# Fitting a nanobody to a greasy surface with charged edges

How does a binder cover hydrophobic side chains while also satisfying the arginines and backbone groups beside them? That is the problem posed by this site on an SRPBCC family protein from Glutamicibacter, where strands, helices and loops meet. All structures and binding effects described here are computed, not measured.

Target sequence: MVDVSTSIVIDRPLSMVAGYTMNPLNAPAWYRNIRSVRRLDQNDFGVGSRTAFEARFLGRDLSYTYEVTSMLEDEELVMATAQSPFPMRTTYRFEAMGPTATRVQSAQ

Starting nanobody: QVQLVETGGGLVQPGGSLRLSCTASGFDLIFRSVTWYRQAPGKQRELVAVIQAIFGNTNYTDSVRGRFTISRDNTKNMVYLQMNSLKPEDTAVYYCNVNNSSSWGQGTQVTVSS

This is the structural model for those sequences.
């Protein structure tokens, strides 16, 4: 059984780390291969929100839509494909390790 | 304001080593994917190494894989490029930049010469 699960402790406060990580509009700054990101909803970001991604992978364009399936402020974000050439799911979890340190976990 | 500065270049013999530094002010490098590029005279700027935001996953162009190591010190807000087993073909001006930036620093010259 193989899951890709990664964890790191960041010497920054929980709300800063979670606020940055859970905002999909930051993805182009985060991932080199993501060219653009666009919210498909006009209201507050939450469960059911959809975001369109355009990325480049192995020299080809890839377009997909992620939908938020779970969201707990400063704790968890889960997104899964709503429209994509193949199914994908991303989970982020956050835990304070003190007032100025945060553990971030991701699973795919 | 927001600036990236490259340092650590120099003249070195083939087989030697150098460590380049990318220093940021005005923003936090842990929240940005950072890429080292290089440009040799008469050539286009090419990607050398990437370190991703947050988790720090790395990737390298084939010609440097196994010889160069990109790393990050989040306390000092710095990204490094450790260059080992240098070859004359590594001679270039080296630049660091973050995703979605069209602003370039002055770079740092690396010259590998016997």
């Amino acid at each position: 059984m193989v899951d890709v699960s990664t964890s790191i402790v960041i010497d920054r406060p929980l709300s800063m780390v979670a606020g940055y990580t859970m905002n999909p509009l930051n993805a182009p700054a985060w991932y080199r291969n993501i060219r653009s990101v666009r919210r498909l909803d006009q209201n507050d970001f939450g469960v059911g929100s959809r975001t369109a991604f355009e990325a480049r992978f192995l020299g080809r364009d890839l377009s997909y839509t992620y939908e938020v399936t779970s969201m707990l402020e400063d704790e968890e974000l889960v997104m899964a494909t709503a429209q994509s050439p193949f199914p994908m799911r991303t989970t982020y979890r956050f835990e304070a390790m003190g007032p100025t340190a945060t553990r971030v976990q991701s699973a795919q | 304001q927001v600036q990236l500065v490259e340092t650590g270049g120099g003249l070195v013999q083939p087989g030697g080593s150098l460590r380049l530094s990318c220093t940021a002010s005005g923003f936090d490098l842990i929240f940005r994917s950072v890429t080292w590029y290089r440009q040799a005279p008469g050539k286009q700027r090419e990607l050398v190494a990437v370190i991703q935001a947050i988790f720090g996953n790395t990737n390298y162009t084939d010609s440097v894989r196994g010889r160069f190591t990109i790393s990050r010190d989040n306390t000092k807000n710095m990204v490094y490029l450790q260059m080992n087993s240098l070859k004359p073909e590594d001679t270039a001006v080296y630049y660091c930049n973050v995703n979605n930036s069209s602003s370039w620093g002055q770079g740092t010259q690396v010259t590998v010469s016997s």

Residues are numbered sequentially along each chain, not by an antibody scheme. Each candidate makes one or more swaps in the running best, initially the starting nanobody, and is compared with it. Swaps always refer to the binder, whose binding loops are CDR1, CDR2 and CDR3.

## Candidate 1: I30V, S33I, Q52E

In CDR1, I30 rests on target I10, while S33 touches target W30 and shares a backbone hydrogen bond with target A29. In CDR2, Q52 only grazes target W30 and Y31.

Together, the swaps are predicted to stabilize the complex, and this becomes the running best. V30 still meets target I10. I33 leans on target A29, whose backbone bond passes to binder A53. E52 lies against target W30 and R32 and hydrogen-bonds to the arginine's backbone. An acid beside an arginine plausibly helps, though no swap can be credited alone.

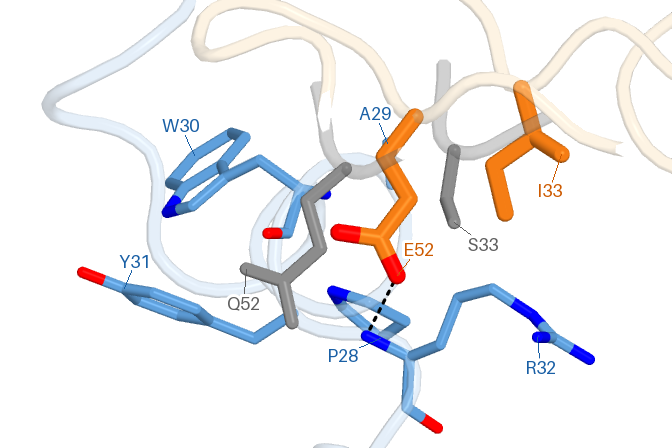
Q52E and S33I near target A29, W30 and R32, with old side chains gray, new ones orange and target residues blue. Here and below, any dashes link polar atoms that lie close in one sampled model; the text follows the consensus of the predictions, so the two can differ.

## Candidate 2: I54E, F55M, N59W

All three positions lie in CDR2. I54 contacts target I10, Y20 and W30, F55 nestles among target T6, I8, W30, V104 and S106, and N59 brushes target R32.

This set is predicted to destabilize the complex severely, and the binder cannot be placed reliably. A likely cost is the charge on E54, which would have to shed water to sit among hydrophobic neighbors.

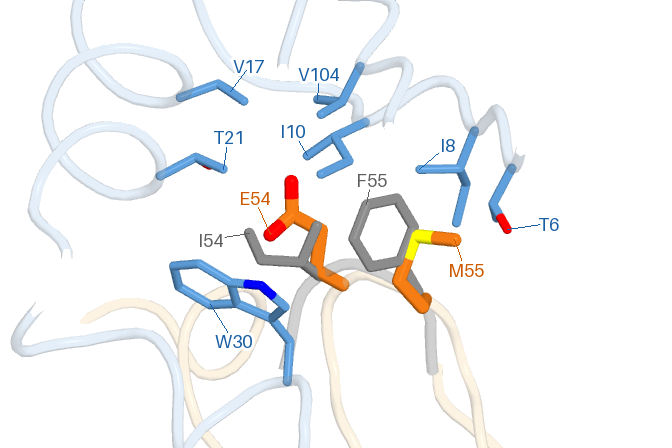
F55M and I54E, laid onto the earlier pose, near target I8, I10, W30 and V104.

## Candidate 3: E52S, F55H

E52 holds the backbone of target R32, while F55 spans target W30 and the neighboring strands.

Strong destabilization is predicted, with no dependable binding geometry. Serine may be too short to replace glutamate, and histidine too polar for the phenylalanine's seat.

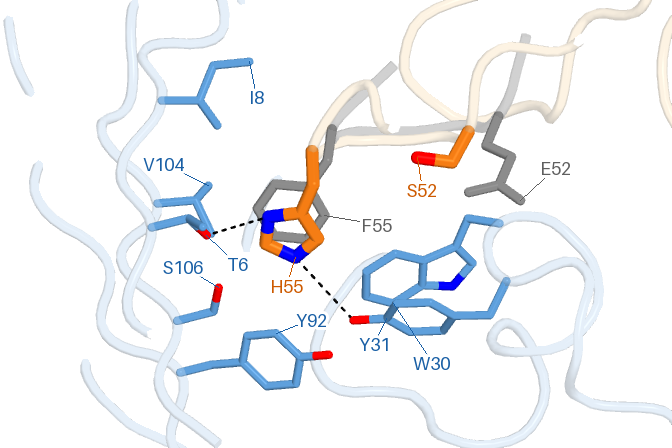
F55H and E52S with target T6, I8, W30, Y31 and V104.

## Candidate 4: D28E, A53L, F55E

In CDR1, D28 forms a salt bridge with target R12. A53 sits against target A29, bonded backbone to backbone, and F55 covers the target's strands.

The swaps are predicted to destabilize the complex greatly, leaving its arrangement uncertain. E28 keeps its charge, so suspicion falls more on burying an acid at 55 or crowding the backbone with leucine at 53.

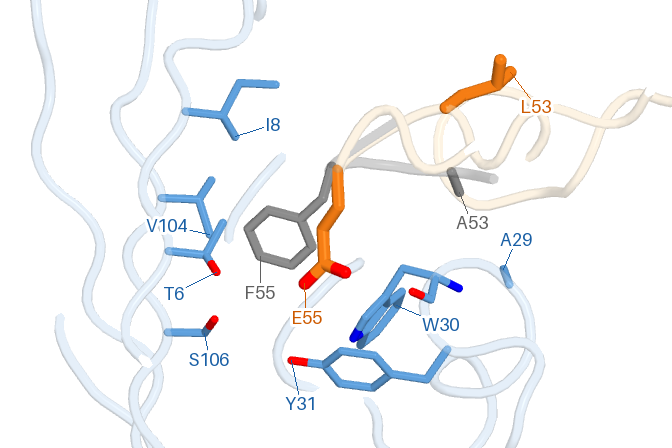
F55E and A53L, laid onto the earlier pose, near target I8, A29, W30 and V104.

## Candidate 5: I33P, E52G, I54Y

I33 touches target A29, E52 meets target W30 and R32, and I54 lies among target I10, Y20 and W30.

The prediction is a less stable complex. P33 still touches target A29, and Y54 gains a hydrogen bond to target T21 but leaves Y20. G52 makes no lasting contact, and binder F31 loses target V17. The new bond apparently cannot repay these losses.

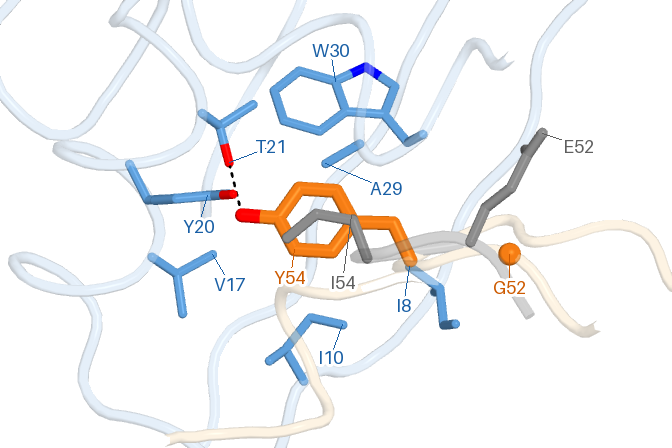
I54Y and E52G with target I10, Y20, T21 and W30.

## Candidate 6: I54L, S102D

I54 occupies the hydrophobic patch of target I10, Y20 and W30. S102, in CDR3, has no steady partner on the target.

This pair is predicted to stabilize the complex, and both swaps carry forward. L54 keeps the old neighbors and adds target T21, while D102 stays out of contact. Leucine branches farther from the backbone and may fit the patch better, although an indirect effect of D102 remains possible.

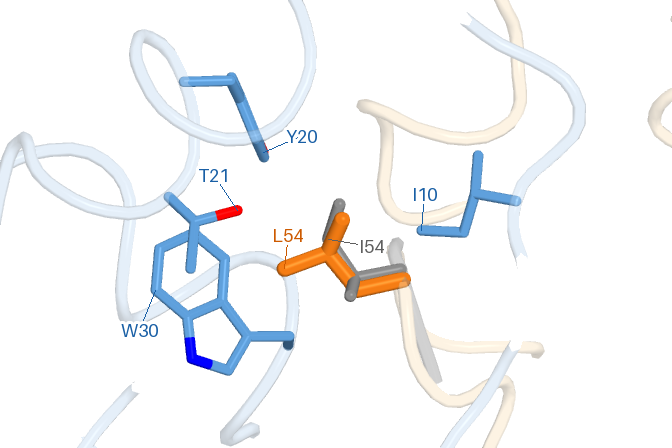
I54L among target I10, Y20, T21 and W30.

## Candidate 7: D28L, A53I

D28 pairs with target R12, and A53 tucks against target A29.

A large destabilization is predicted, and no clear binding mode emerges. Leucine cannot form the salt bridge, and a branched side chain at 53 may push the backbones apart. Either could be responsible.

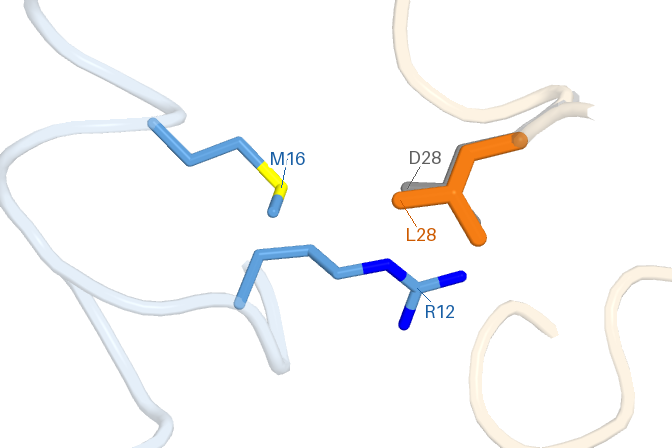
D28L, laid onto the earlier pose, beside target R12 and M16.

## Candidate 8: E52S, A53G, L54I

Along this stretch of CDR2, E52 bonds to the backbone of target R32, A53 to that of target A29, and L54 touches target I10, Y20, T21 and W30.

The combination is predicted to destabilize the complex sharply. S52 touches target W30 but loses R32, G53 keeps only the backbone bond, and I54 gives up target Y20 and T21. Binder F55 picks up target Y92, but the loop's thinner contacts elsewhere probably outweigh that.

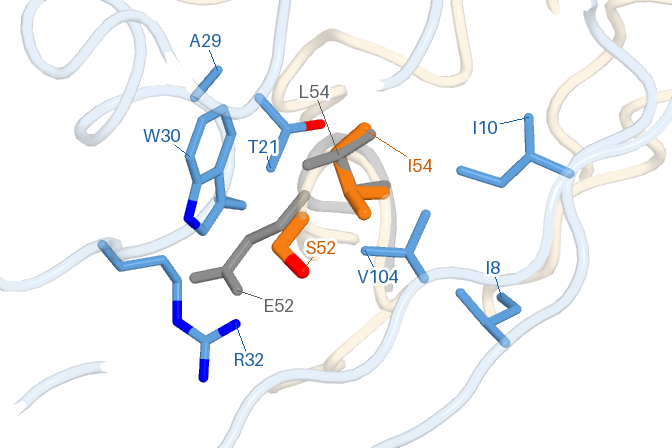
L54I and E52S with target I10, T21, W30 and R32.

## Candidate 9: V30M

V30 presents a compact hydrophobic side chain to target I10.

Methionine here is predicted to destabilize the complex. It still reaches target I10, but binder D28 packs less closely with target R12, and the binder's framework residue T75 loses a hydrogen bond to target D11. The longer chain may disturb its neighbors while adding no new partner.

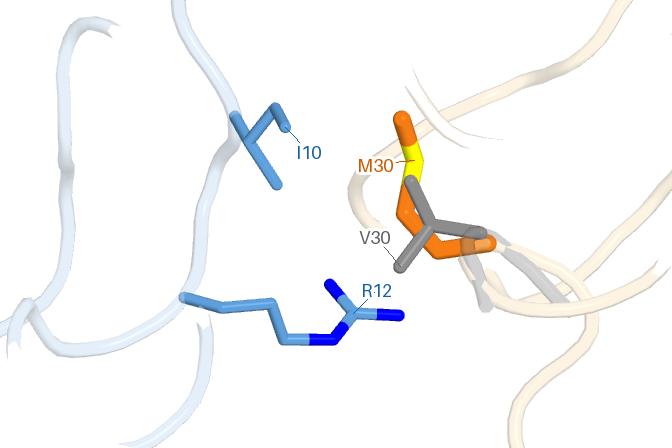
V30M beside target I10 and R12.

## Candidate 10: D28S, V30A, E52D

D28 pairs with target R12, V30 touches target I10, and E52 reaches the backbone of target R32.

Trimming all three is predicted to destabilize the complex heavily, and the binder finds no convincing position. Losing a charge, some hydrophobic surface and some reach may loosen several anchors at once.

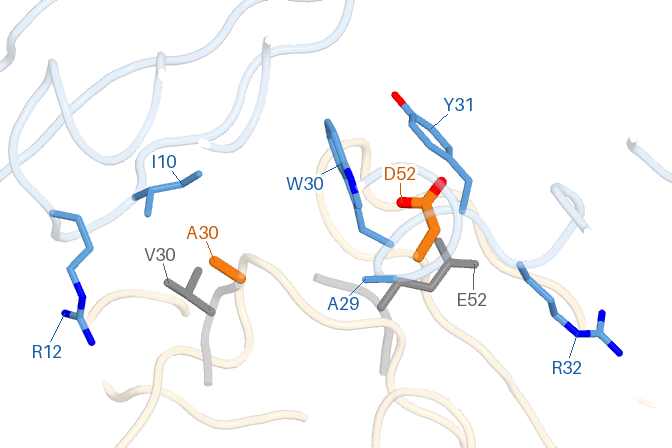
E52D and V30A with target I10, R12, W30 and R32.

## Candidate 11: F31W, F55W

In CDR1, F31 lies on the target helix at M16, V17 and Y20, and its backbone bonds to Y20. F55 sits between target W30 and the strands.

The larger rings are predicted to destabilize the complex. Yet both touch more: W31 adds target R12, and W55 adds target Y31 and Y92, while binder D28 loses packing against R12. The contacts do not readily explain the result, though tryptophan may strain the fit.

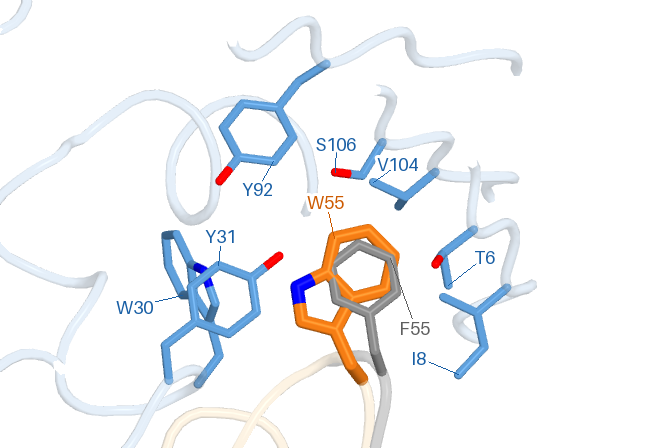
F55W among target T6, I8, W30, Y31, Y92 and V104.

## Candidate 12: A53G

A53 rests on target A29 and shares a backbone hydrogen bond with it.

Removing its methyl group is predicted to stabilize the complex greatly, giving a new running best. G53 now bonds to the backbone of target W30, while binder I33 gains a backbone bond to target A29 and packs against W30 and Y31. Some packing is lost, including binder L54 on target Y20, but glycine seems to allow closer backbone pairing. Candidate 8 contains the same swap without this rearrangement, which suggests that E52S, L54I or both mask the benefit there.

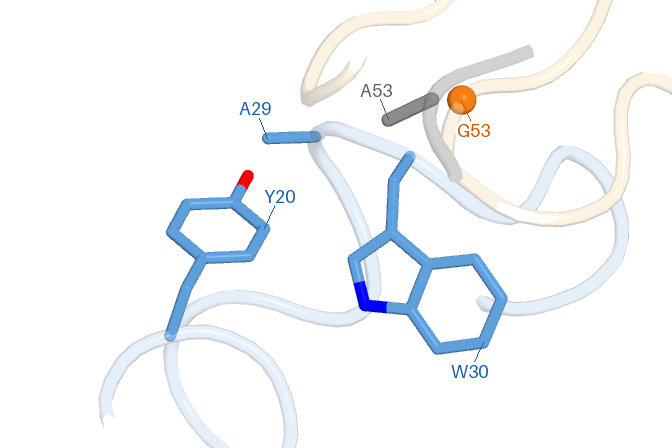
A53G beside target Y20, A29 and W30.

## Candidate 13: N99K, N100G

In CDR3, N99 touches target A29, and N100 has no consistent target contact.

Predicted stability is essentially unchanged, so the running best stays. K99 lies against target P28 and hydrogen-bonds to the backbones of target P28 and I34, while G100 remains unengaged. This looks like an even trade of contacts.

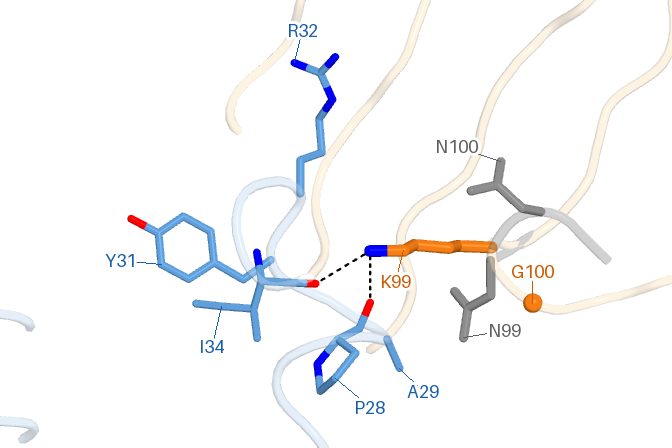
N99K and N100G with target P28, A29 and I34.

## Candidate 14: D28I, G53D, F55T

D28 supplies the salt bridge to target R12, G53 the backbone bond to target W30, and F55 the ring over target I8 and V104.

These swaps are predicted to destabilize the complex drastically, with no trustworthy placement. Each has a plausible cost: a lost ion pair, a charge forced between backbones, and a hydrophobic patch left underfilled.

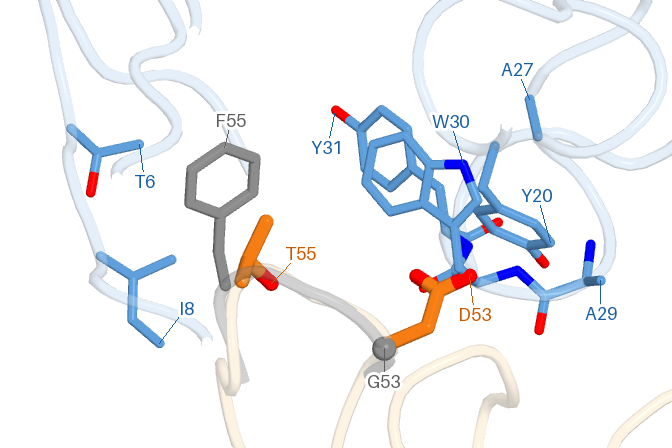
F55T and G53D, laid onto the earlier pose, near target I8, Y20, A29 and W30.

## Candidate 15: L29V, V34T, N59G

L29 and V34, in CDR1, make no sustained contact with the target, and N59 only skims target R32.

The trio is predicted to stabilize the complex and joins the running best. The new residues engage the target no more than the old ones. Elsewhere, binder E52 gains a salt bridge to target R32, the backbone of binder T58 bonds to that same arginine, and binder F31 reaches target R12. The loops may be settling differently, though which swap causes this is unclear.

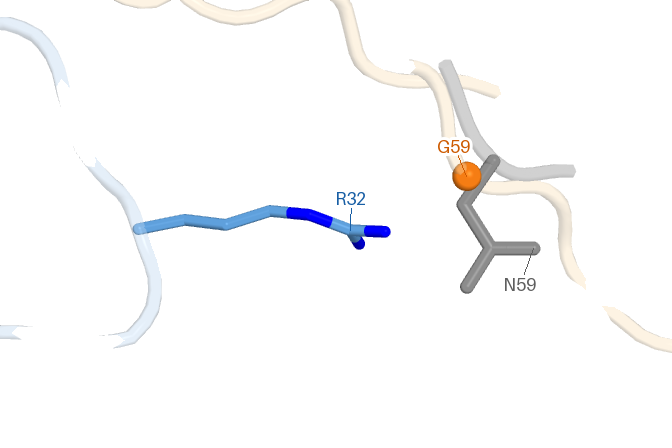
N59G beside target R32.

## Candidate 16: V30N, E52Q, N99F

V30 touches target I10, E52 holds target R32 by both charge and a backbone bond, and N99 bonds to the backbones of target P28 and A29.

Destabilization is the predicted result. N30 keeps its contact, and Q52 keeps the backbone bond but not the salt bridge. F99 scarcely reaches target P28. The binder's own R32 now touches target A29, but binder T58 and T75 lose their hydrogen bonds. The depleted polar network is a likely cause.

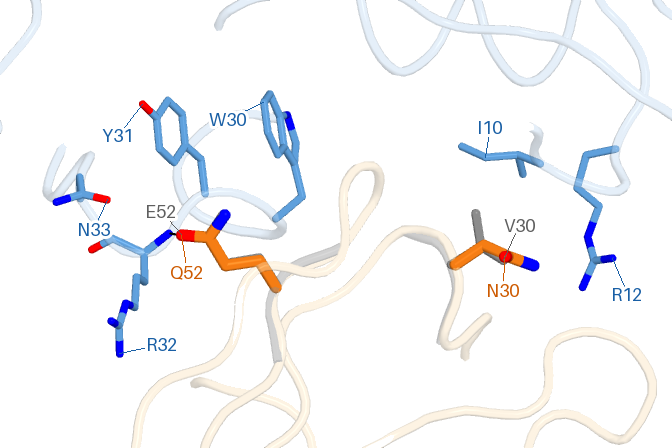
E52Q and V30N with target I10, Y31 and R32.

## Candidate 17: F31R

F31 lies against target R12, M16, V17 and Y20.

This single swap is predicted to destabilize the complex severely, leaving no reliable model of the interface. Arginine probably suits the spot poorly because it brings a positive charge onto a hydrophobic helix face, next to target R12.

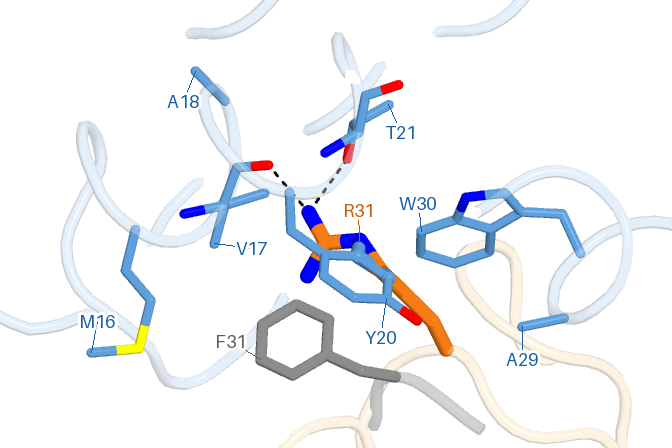
F31R near target M16, V17, Y20 and T21.

## What this target wants from a binder

The best design overall is candidate 15, predicted to form a far more stable complex than the starting nanobody. It carries L29V, I30V, S33I, V34T, Q52E, A53G, I54L, N59G and S102D.

Final sequence: QVQLVETGGGLVQPGGSLRLSCTASGFDVVFRITTWYRQAPGKQRELVAVIEGLFGNTGYTDSVRGRFTISRDNTKNMVYLQMNSLKPEDTAVYYCNVNNSDSWGQGTQVTVSS

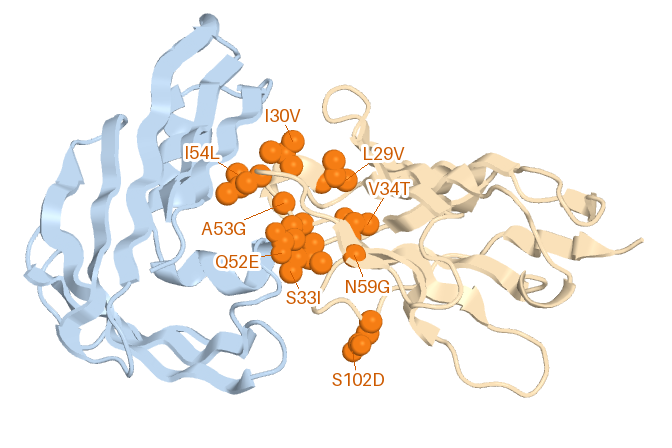
The final complex, with the target pale blue, the binder pale orange and side chains that differ from the start as orange spheres.

The predictions favor a hydrophobic center with well-matched side chains. Binder F31 covers the target helix, L54 meets target I10, T21 and W30, and F55 spans W30 and the strands. Beside them, a compact V30 rests on target I10.

They also favor close backbone pairing with target A29 and W30, supplied by binder I33 and a glycine at 53, with N99 adding hydrogen bonds nearby. At the edges, they favor an acid for each arginine: binder D28 for target R12 and the longer E52 for target R32. Positions with little or no direct contact can matter too, perhaps by shaping the loops.

The clearest things to avoid, each tested alone, are arginine at binder position 31 and methionine at 30. With less certainty, because the swaps come in groups, the predictions disfavor charge at 54, polar residues at 55, bulk at 53, tryptophans at both 31 and 55, and loss of either acid. On this surface, they favor fit and complementary charge over sheer size.